A leucine on a helix of the DUF3168 domain-containing protein lies at the heart of the site examined here, where side chains from CDR1 and CDR2 of a nanobody (VHH) converge.

Target sequence: MATKSPQQQIYDAVFSASLNLGFDTYDYLPADSADYPFVFVGEQMNSDRRTKRFLYGEVHQTVHVYAIQRNGEQPQGTNRAAFMGMIDELKVEMRKIKRTDNFKIIEQGINDQILLDTSTSTALLHGVVEVHFLFH

Starting binder: EVQLVESGGGVVQPGGSLRLSCAASGFTIGTNYMYWYRQAAGIERELIAAILKDGRIHYVDSVKGRFTISRDNSENTMYLQMNSLRAEDTGLYYCATIDRLGISRDDTYWGQGTLVTVSS

Predicted starting complex, target first:
Amino acid sequence: MATKSPQQQIYDAVFSASLNLGFDTYDYLPADSADYPFVFVGEQMNSDRRTKRFLYGEVHQTVHVYAIQRNGEQPQGTNRAAFMGMIDELKVEMRKIKRTDNFKIIEQGINDQILLDTSTSTALLHGVVEVHFLFH
Amino acid sequence: EVQLVESGGGVVQPGGSLRLSCAASGFTIGTNYMYWYRQAAGIERELIAAILKDGRIHYVDSVKGRFTISRDNSENTMYLQMNSLRAEDTGLYYCATIDRLGISRDDTYWGQGTLVTVSS
């Protein structure tokens, strides 16, 4: 069947929100050679609830943001305040999602944290943004 | 100097087709995100389609299955084939590329737009 699930419709709406901000946006974690900054629209956690009259659901969408950390070796990287600005743009744009083709969408909250990622030779700022949507 | 020039707009009946072109100069479209936006009267511009840097294509739901975005890198030109046009597709169509130097969104390059009118 070609009908998109509410979960896929929400995923695509979040992907569009990131693109609308002009971010490099991936539905997979790109190779180390990818340009920074970028957004990776990541995992969903999903649940559906049924009542006698209505089907409701919840989607927790994780969005990852990566940027090069400014330091002595990477002077053209970004600082924490500017990186928080990028995350804030995403949060504002995702809050604008009020419906998909087939569902009304209610944003219930967004959590974020910023991590320092030194797993590569280049120090990165890594934002983890988790947005909670209801659909009906 | 980055320039984008749209063409191909016009008046068409519902159910009809149009093909829009976006000629780019000052950069190479094949290695950049390229976008189509549209703007109906009294509404902010809305993203409708994009070609991603890895070559994958993204459409918003309202145009999926009816519109096809493509590019010809040898002509440095992007296209939007619009089929099964509806009255709500009426608007000014813009191509764009967005250059985010660092984190700030400082440089969005727009064409002048091409008008599409769907009326009977």
């Amino acid at each position: 069947m070609a009908t998109k699930s509410p979960q896929q419709q929400i995923y695509d709406a979040v992907f569009s929100a990131s693109l609308n901000l002009g971010f490099d946006t991936y539905d997979y974690l790109p190779a180390d050679s990818a340009d920074y900054p970028f957004v990776f629209v990541g995992e969903q956690m999903n649940s559906d609830r049924r009542t006698k009259r209505f089907l409701y659901g919840e989607v927790h969408q994780t969005v990852h943001v990566y940027a090069i950390q400014r330091n002595g070796e990477q002077p053209q990287g970004t600082n924490r305040a500017a990186f928080m600005g990028m995350i804030d743009e995403l949060k504002v744009e995702m809050r604008k999602i009020k419906r998909t083709d087939n569902f009304k969408i209610i944003e219930q909250g967004i959590n974020d944290q910023i991590l320092l990622d030194t797993s590569t030779s280049t120090a990165l700022l890594h934002g983890v943004v988790e947005v909670h949507f209801l659909f009906h | 100097e980055v320039q984008l020039v749209e063409s191909g707009g016009g008046v068409v009946q519902p159910g009809g087709s149009l093909r829009l072109s976006c000629a780019a100069s000052g950069f190479t479209i094949g290695t950049n995100y390229m976008y189509w936006y549209r703007q109906a009267a009294g509404i902010e511009r809305e993203l409708i389609a994009a070609i991603l840097k890895d070559g994958r294509i993204h459409y918003v739901d309202s145009v999926k299955g009816r519109f096809t975005i493509s590019r010809d890198n040898s002509e440095n030109t992007m296209y939007l084939q619009m089929n099964s046009l509806r009255a709500e597709d009426t608007g000014l169509y813009y191509c764009a590329t967005i250059d985010r130097l660092g984190i700030s969104r400082d440089d969005t390059y727009w064409g002048q737009g091409t008008l599409v009118t769907v009326s009977s």

All structures and binding outcomes are predictions from a modeled interface, not measurements. Numbering is sequential along each chain and follows no antibody scheme.

That leucine, target L19, initially meets binder Y33, L52 and H58, while CDR3 reaches across target G22 and F23 to the helix bearing M86 and E89. Each variant is compared with the baseline, the best design up to that point.

## Variant 1: R56->Y

With R56->Y, the binder is expected to bind less tightly. In CDR2, R56 forms a salt bridge with target D27, which a neutral tyrosine cannot reproduce. That loss may matter in this background, but the variant has no reliable pose to confirm it. The starting design remains the baseline.

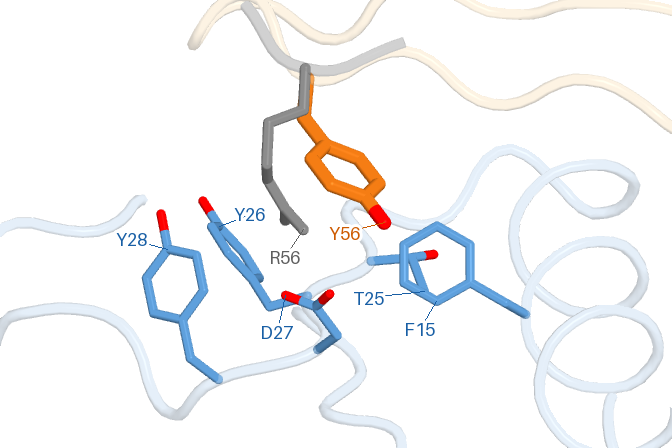
R56->Y overlaid on the earlier pose near target F15, D27 and Y28, with the old side chain gray, the new one orange and target residues blue. The close-ups each come from a single predicted structure, whose polar contacts are dashed; the text follows the consensus of the predictions, so the two can differ.

## Variant 2: L101->E + R105->P

When L101->E + R105->P is introduced, the predicted complex is tighter. CDR3 position 101 makes no lasting target contact with either side chain. R105 hydrogen-bonds to the backbone of target N20 and rests against L21, whereas proline only grazes target E89.

Elsewhere, binder Y35 and R56 gain hydrogen bonds to the target backbone at L19 and T25, respectively, while binder Y33 loses its contacts with both. Proline may favor a useful loop shape, although the two mutations are not separated. Both are carried forward.

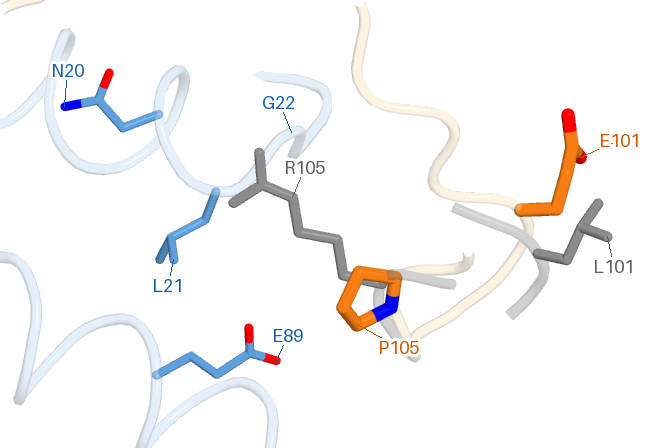
L101->E + R105->P beside target N20, L21, G22 and E89.

## Variant 3: Y33->N

Against the target, Y33->N makes for a better predicted binder. This CDR1 tyrosine both hydrogen-bonds to target D24 and lies against it, and asparagine keeps only the hydrogen bond. A compact amide plausibly satisfies the carboxylate without crowding it with a ring. N33 joins the baseline.

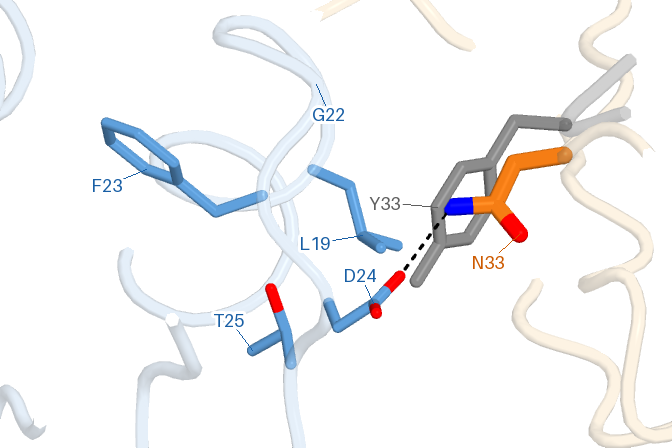
Y33->N near target L19, G22, D24 and T25.

## Variant 4: H58->L + R100->I

With H58->L + R100->I, the binder is expected to bind far less tightly. H58 in CDR2 contacts target F15 and L19 and hydrogen-bonds to S16. R100 in CDR3 lies along target G22 and F23, hydrogen-bonds to the L21 backbone and forms a salt bridge with E89.

The variant cannot be placed with confidence. Aliphatic side chains can supply none of these polar interactions, so either mutation could be responsible, and neither is kept.

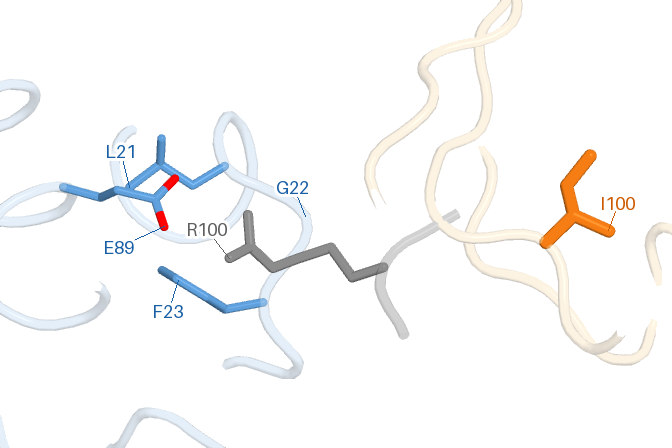
R100->I overlaid on the earlier pose, with target L21, G22, F23 and E89.

## Variant 5: I98->R + G102->Y

When I98->R + G102->Y is introduced, the modeled complex is much weaker. In the baseline CDR3, I98 sits against target G22 and G102 lightly brushes target P37. No dependable pose emerges for the variant. The larger side chains may not fit, or the loop may need glycine's flexibility. The baseline stands.

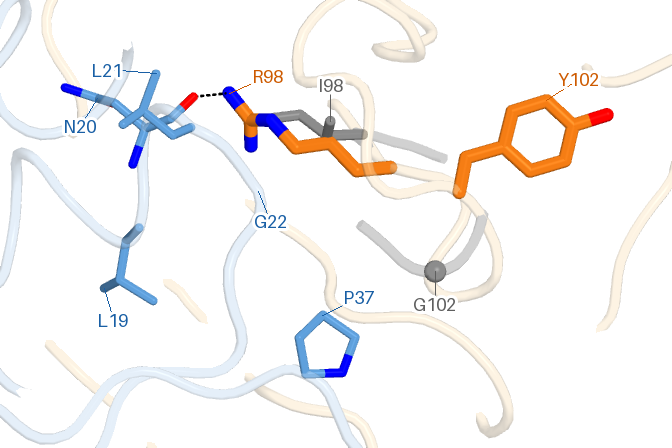
I98->R + G102->Y near target L19, L21, G22 and P37.

## Variant 6: L52->G + R56->Y

Against the target, L52->G + R56->Y makes for a far worse predicted binder. In CDR2, glycine gives up the light contact that L52 has with target L19 and T25. Tyrosine at 56 stays against target Y28 but trades the T25 backbone hydrogen bond and Y26 contact for contact with F15 and a hydrogen bond to D27.

These changes do not readily explain so large a drop, though L52 may help support the shape of CDR2. Both mutations are dropped.

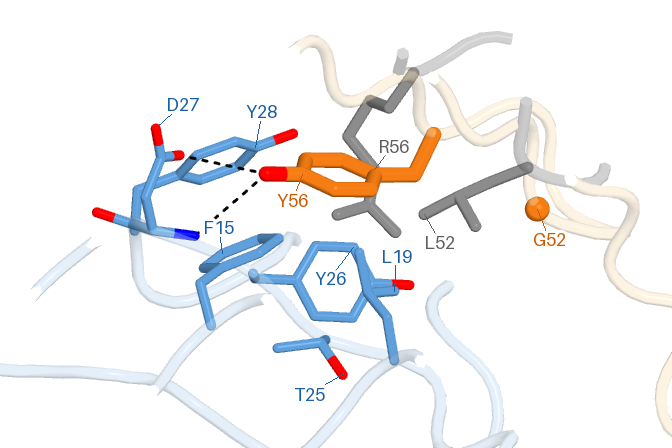
L52->G + R56->Y with target F15, L19, T25, Y26, D27 and Y28.

## Variant 7: Y35->N + R56->Y

With Y35->N + R56->Y, the binder is expected to bind more tightly. In CDR1, N35 only skims target L19, on which Y35 rests. Y56 gives up arginine's bond to the target T25 backbone, but lies among F15, Y26 and Y28 and hydrogen-bonds to both the backbone and side chain of D27. Binder A50 gains contact with target L19, and binder L52 with target D24 and Y26, while contacts with target S16 are lost.

Since R56->Y also appears in variants 1 and 6, its value seems to depend on its neighbors. A smaller residue at 35, with L52 intact, may let CDR2 settle against the target. Both mutations enter the baseline.

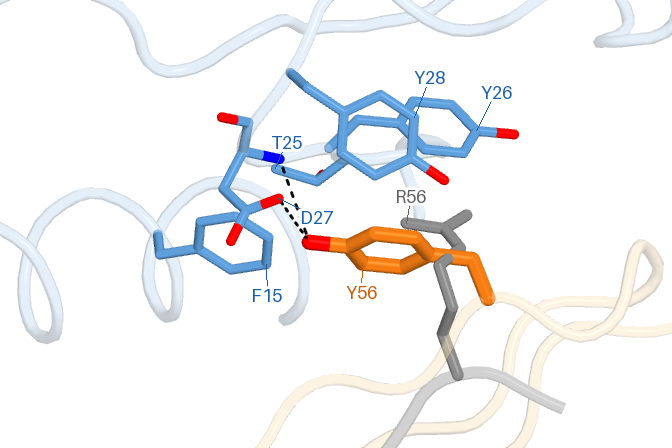
R56->Y among target F15, T25, Y26, D27 and Y28.

## Variant 8: K53->R + R100->M

When K53->R + R100->M is introduced, the predicted complex is much weaker. K53 in CDR2 pairs with target D24 and touches D35, and arginine preserves its charge. Methionine at 100 can replace neither the salt bridge to target E89 nor the hydrogen bond to the L21 backbone. It is the likelier cause, but the mutations are paired and the pose is uncertain. Neither is retained.

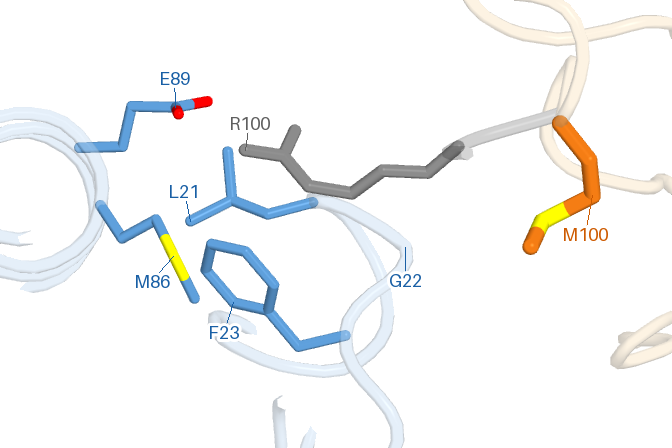
R100->M overlaid on the earlier pose near target L21, F23, M86 and E89.

## Variant 9: I98->D

Against the target, I98->D makes for a much poorer binder in the model. Isoleucine covers target G22, and the aspartate variant finds no trustworthy pose. Glycine offers no side chain to balance a charge, so burying a carboxylate there probably costs hydration with little return. I98 stays.

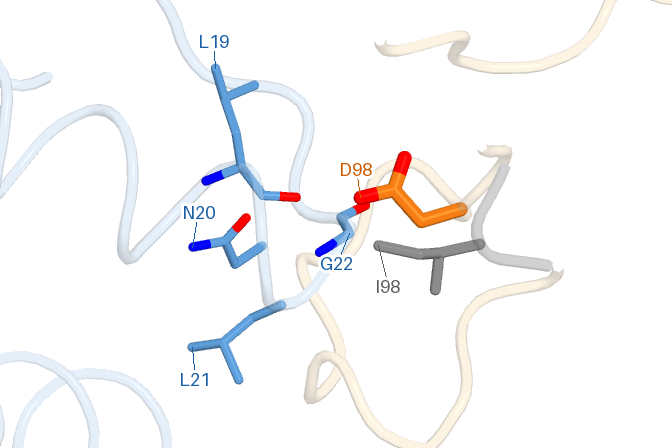
I98->D overlaid on the earlier pose beside target L19, N20, L21 and G22.

## Variant 10: Y56->R + I98->E

With Y56->R + I98->E, the binder is expected to bind far less tightly. The pair removes the ring that meets target F15, Y26 and Y28 and again replaces the nonpolar cover of target G22 with an acid. The new contacts cannot be assigned, but the resemblance to variant 9 casts suspicion on position 98. The baseline is unchanged.

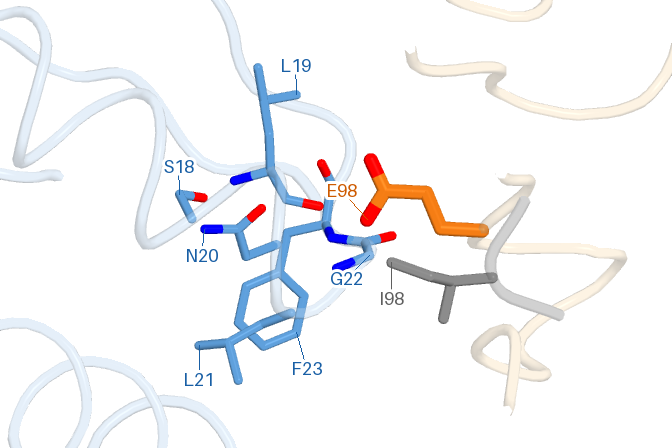
I98->E overlaid on the earlier pose along target S18 to F23.

## Variant 11: N33->D + Y56->R

When N33->D + Y56->R is introduced, the computed complex is much weaker. Besides losing the Y56 ring, the binder exchanges the amide that hydrogen-bonds to target D24 for a carboxylate. Repulsion between the two acids is a reasonable inference, although no reliable pose shows it. Neither mutation is carried forward.

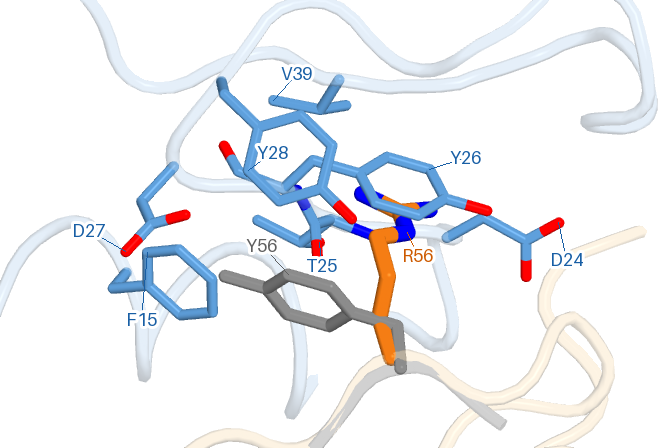
Y56->R overlaid on the earlier pose, with target F15, D24, Y26, D27 and Y28.

## Variant 12: Y56->R + D106->G

Against the target, Y56->R + D106->G makes for a better predicted binder. R56 releases target F15 and D27, remains against Y26 and Y28, and regains the T25 backbone hydrogen bond. Binder H58 recovers its bond to target S16 and meets D12, while the contacts that binder A50 and L52 gain in variant 7 disappear.

CDR3 position 106 has no persistent target contact before or after, so any effect of glycine is presumably through loop shape or charge. Neither mutation can be credited alone, but arginine's acceptability here points to the acids as the main liabilities in variants 10 and 11. This variant becomes the baseline.

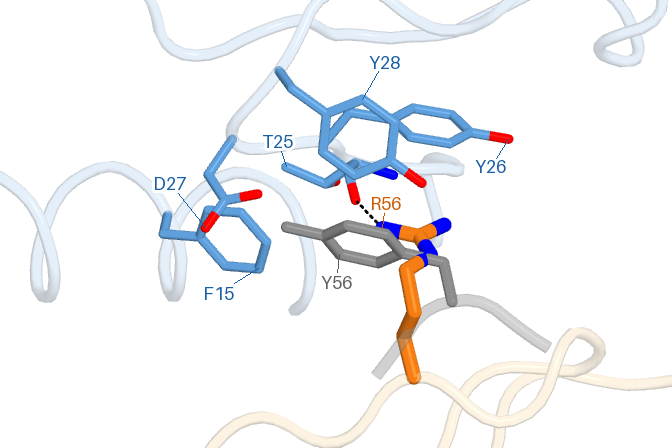
Y56->R beside target F15, T25, Y26, D27 and Y28.

## Variant 13: R100->W

With R100->W, the binder is expected to bind much less tightly. Tryptophan keeps the hydrogen bond to the target L21 backbone and spreads over F23, G85, M86 and E89, but loses the E89 salt bridge and the G22 contact. The pose shifts, and binder N33 leaves target D24 for the G22 backbone. Aromatic surface apparently cannot substitute for arginine's charge and slender shape, and R100 stays.

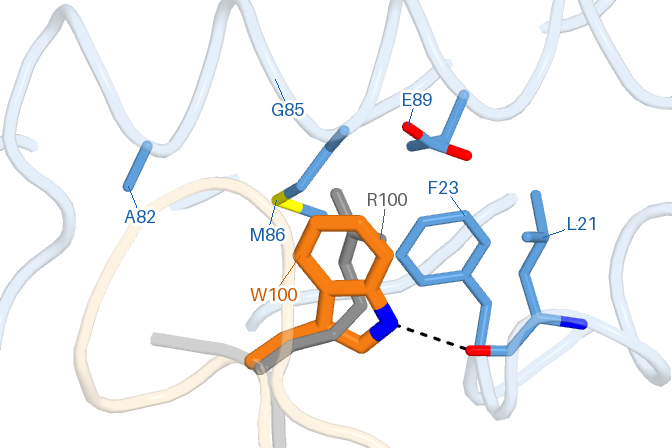
R100->W near target L21, F23, G85, M86 and E89, with the old binder overlaid on the new pose.

## Variant 14: N33->Q + R56->N

When N33->Q + R56->N is introduced, the predicted complex is about as tight as before. Q33 exchanges the hydrogen bond to target D24 for contact with L19 and a bond to its backbone. N56 loses target T25 and Y26 and scarcely reaches Y28. The effects may offset each other, or both positions may be tolerant. The baseline is kept.

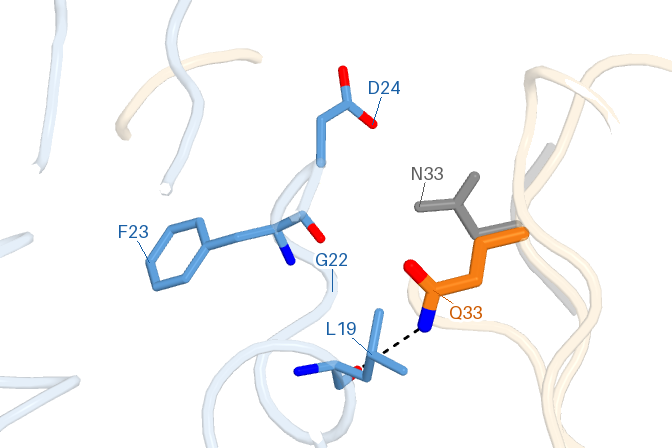
N33->Q with target L19, G22, F23 and D24.

## Variant 15: N33->Y + I103->V

Against the target, N33->Y + I103->V makes for an essentially unchanged binder in the model. Y33 forgoes target D24 to lie on L19 and G22 and hydrogen-bond to the L19 backbone. In CDR3, V103 retains target P37, T78, A82 and M86 but no longer reaches F83. Binder K53 loses its salt bridge, and H58 its contacts with target D12 and S16.

Tyrosine sits differently than it does before variant 3, which suggests that the preference at 33 depends on context. Neither mutation is adopted.

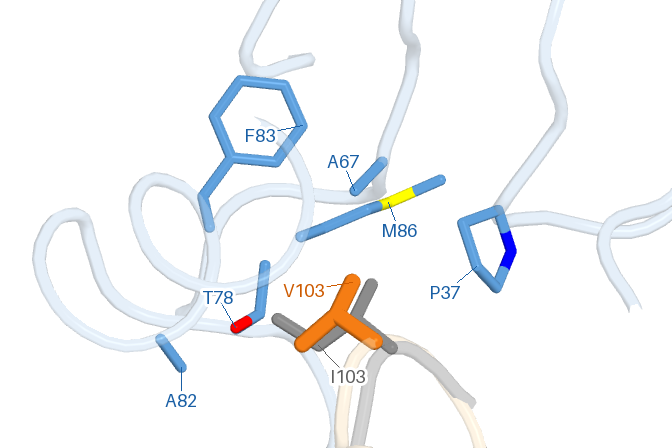
I103->V among target P37, A67, T78, A82, F83 and M86.

## Interface preferences

The best design is variant 12, which is predicted to bind far better than the start and has a confidently modeled interface. It carries Y33->N + Y35->N + L101->E + R105->P + D106->G.

Final binder: EVQLVESGGGVVQPGGSLRLSCAASGFTIGTNNMNWYRQAAGIERELIAAILKDGRIHYVDSVKGRFTISRDNSENTMYLQMNSLRAEDTGLYYCATIDREGISPGDTYWGQGTLVTVSS

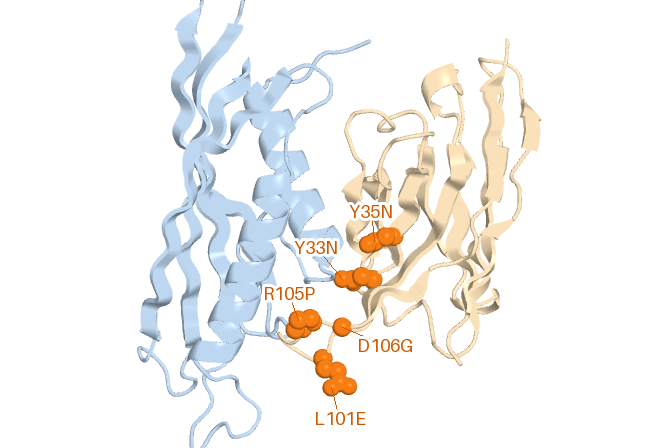
The whole final complex, with the target pale blue, the binder pale orange and side chains that differ from the start as orange spheres.

The predictions most clearly favor two CDR3 residues, each supported by a single mutation: arginine at 100, linking the target L21 backbone to E89, and nonpolar isoleucine at 98, covering target G22. Binder position 103 meets the patch around target A82 and M86, where either isoleucine or valine appears acceptable. E101, P105 and G106 accompany predicted gains with little or no direct contact, as does N35 in CDR1, but none is tested alone.

In CDR1 and CDR2, the models favor a neutral hydrogen-bond donor at 33 and retention of L52, K53 and H58, though the evidence for these last three comes from paired mutations. Position 56, facing target Y26 and Y28, suits arginine and accepts tyrosine or asparagine in some backgrounds. Framework Y37, L47 and D61 also meet the target but are untested.

The predictions argue against charge at binder position 98, an acid opposite target D24, and hydrophobic replacements for R100, even one that touches new parts of the target.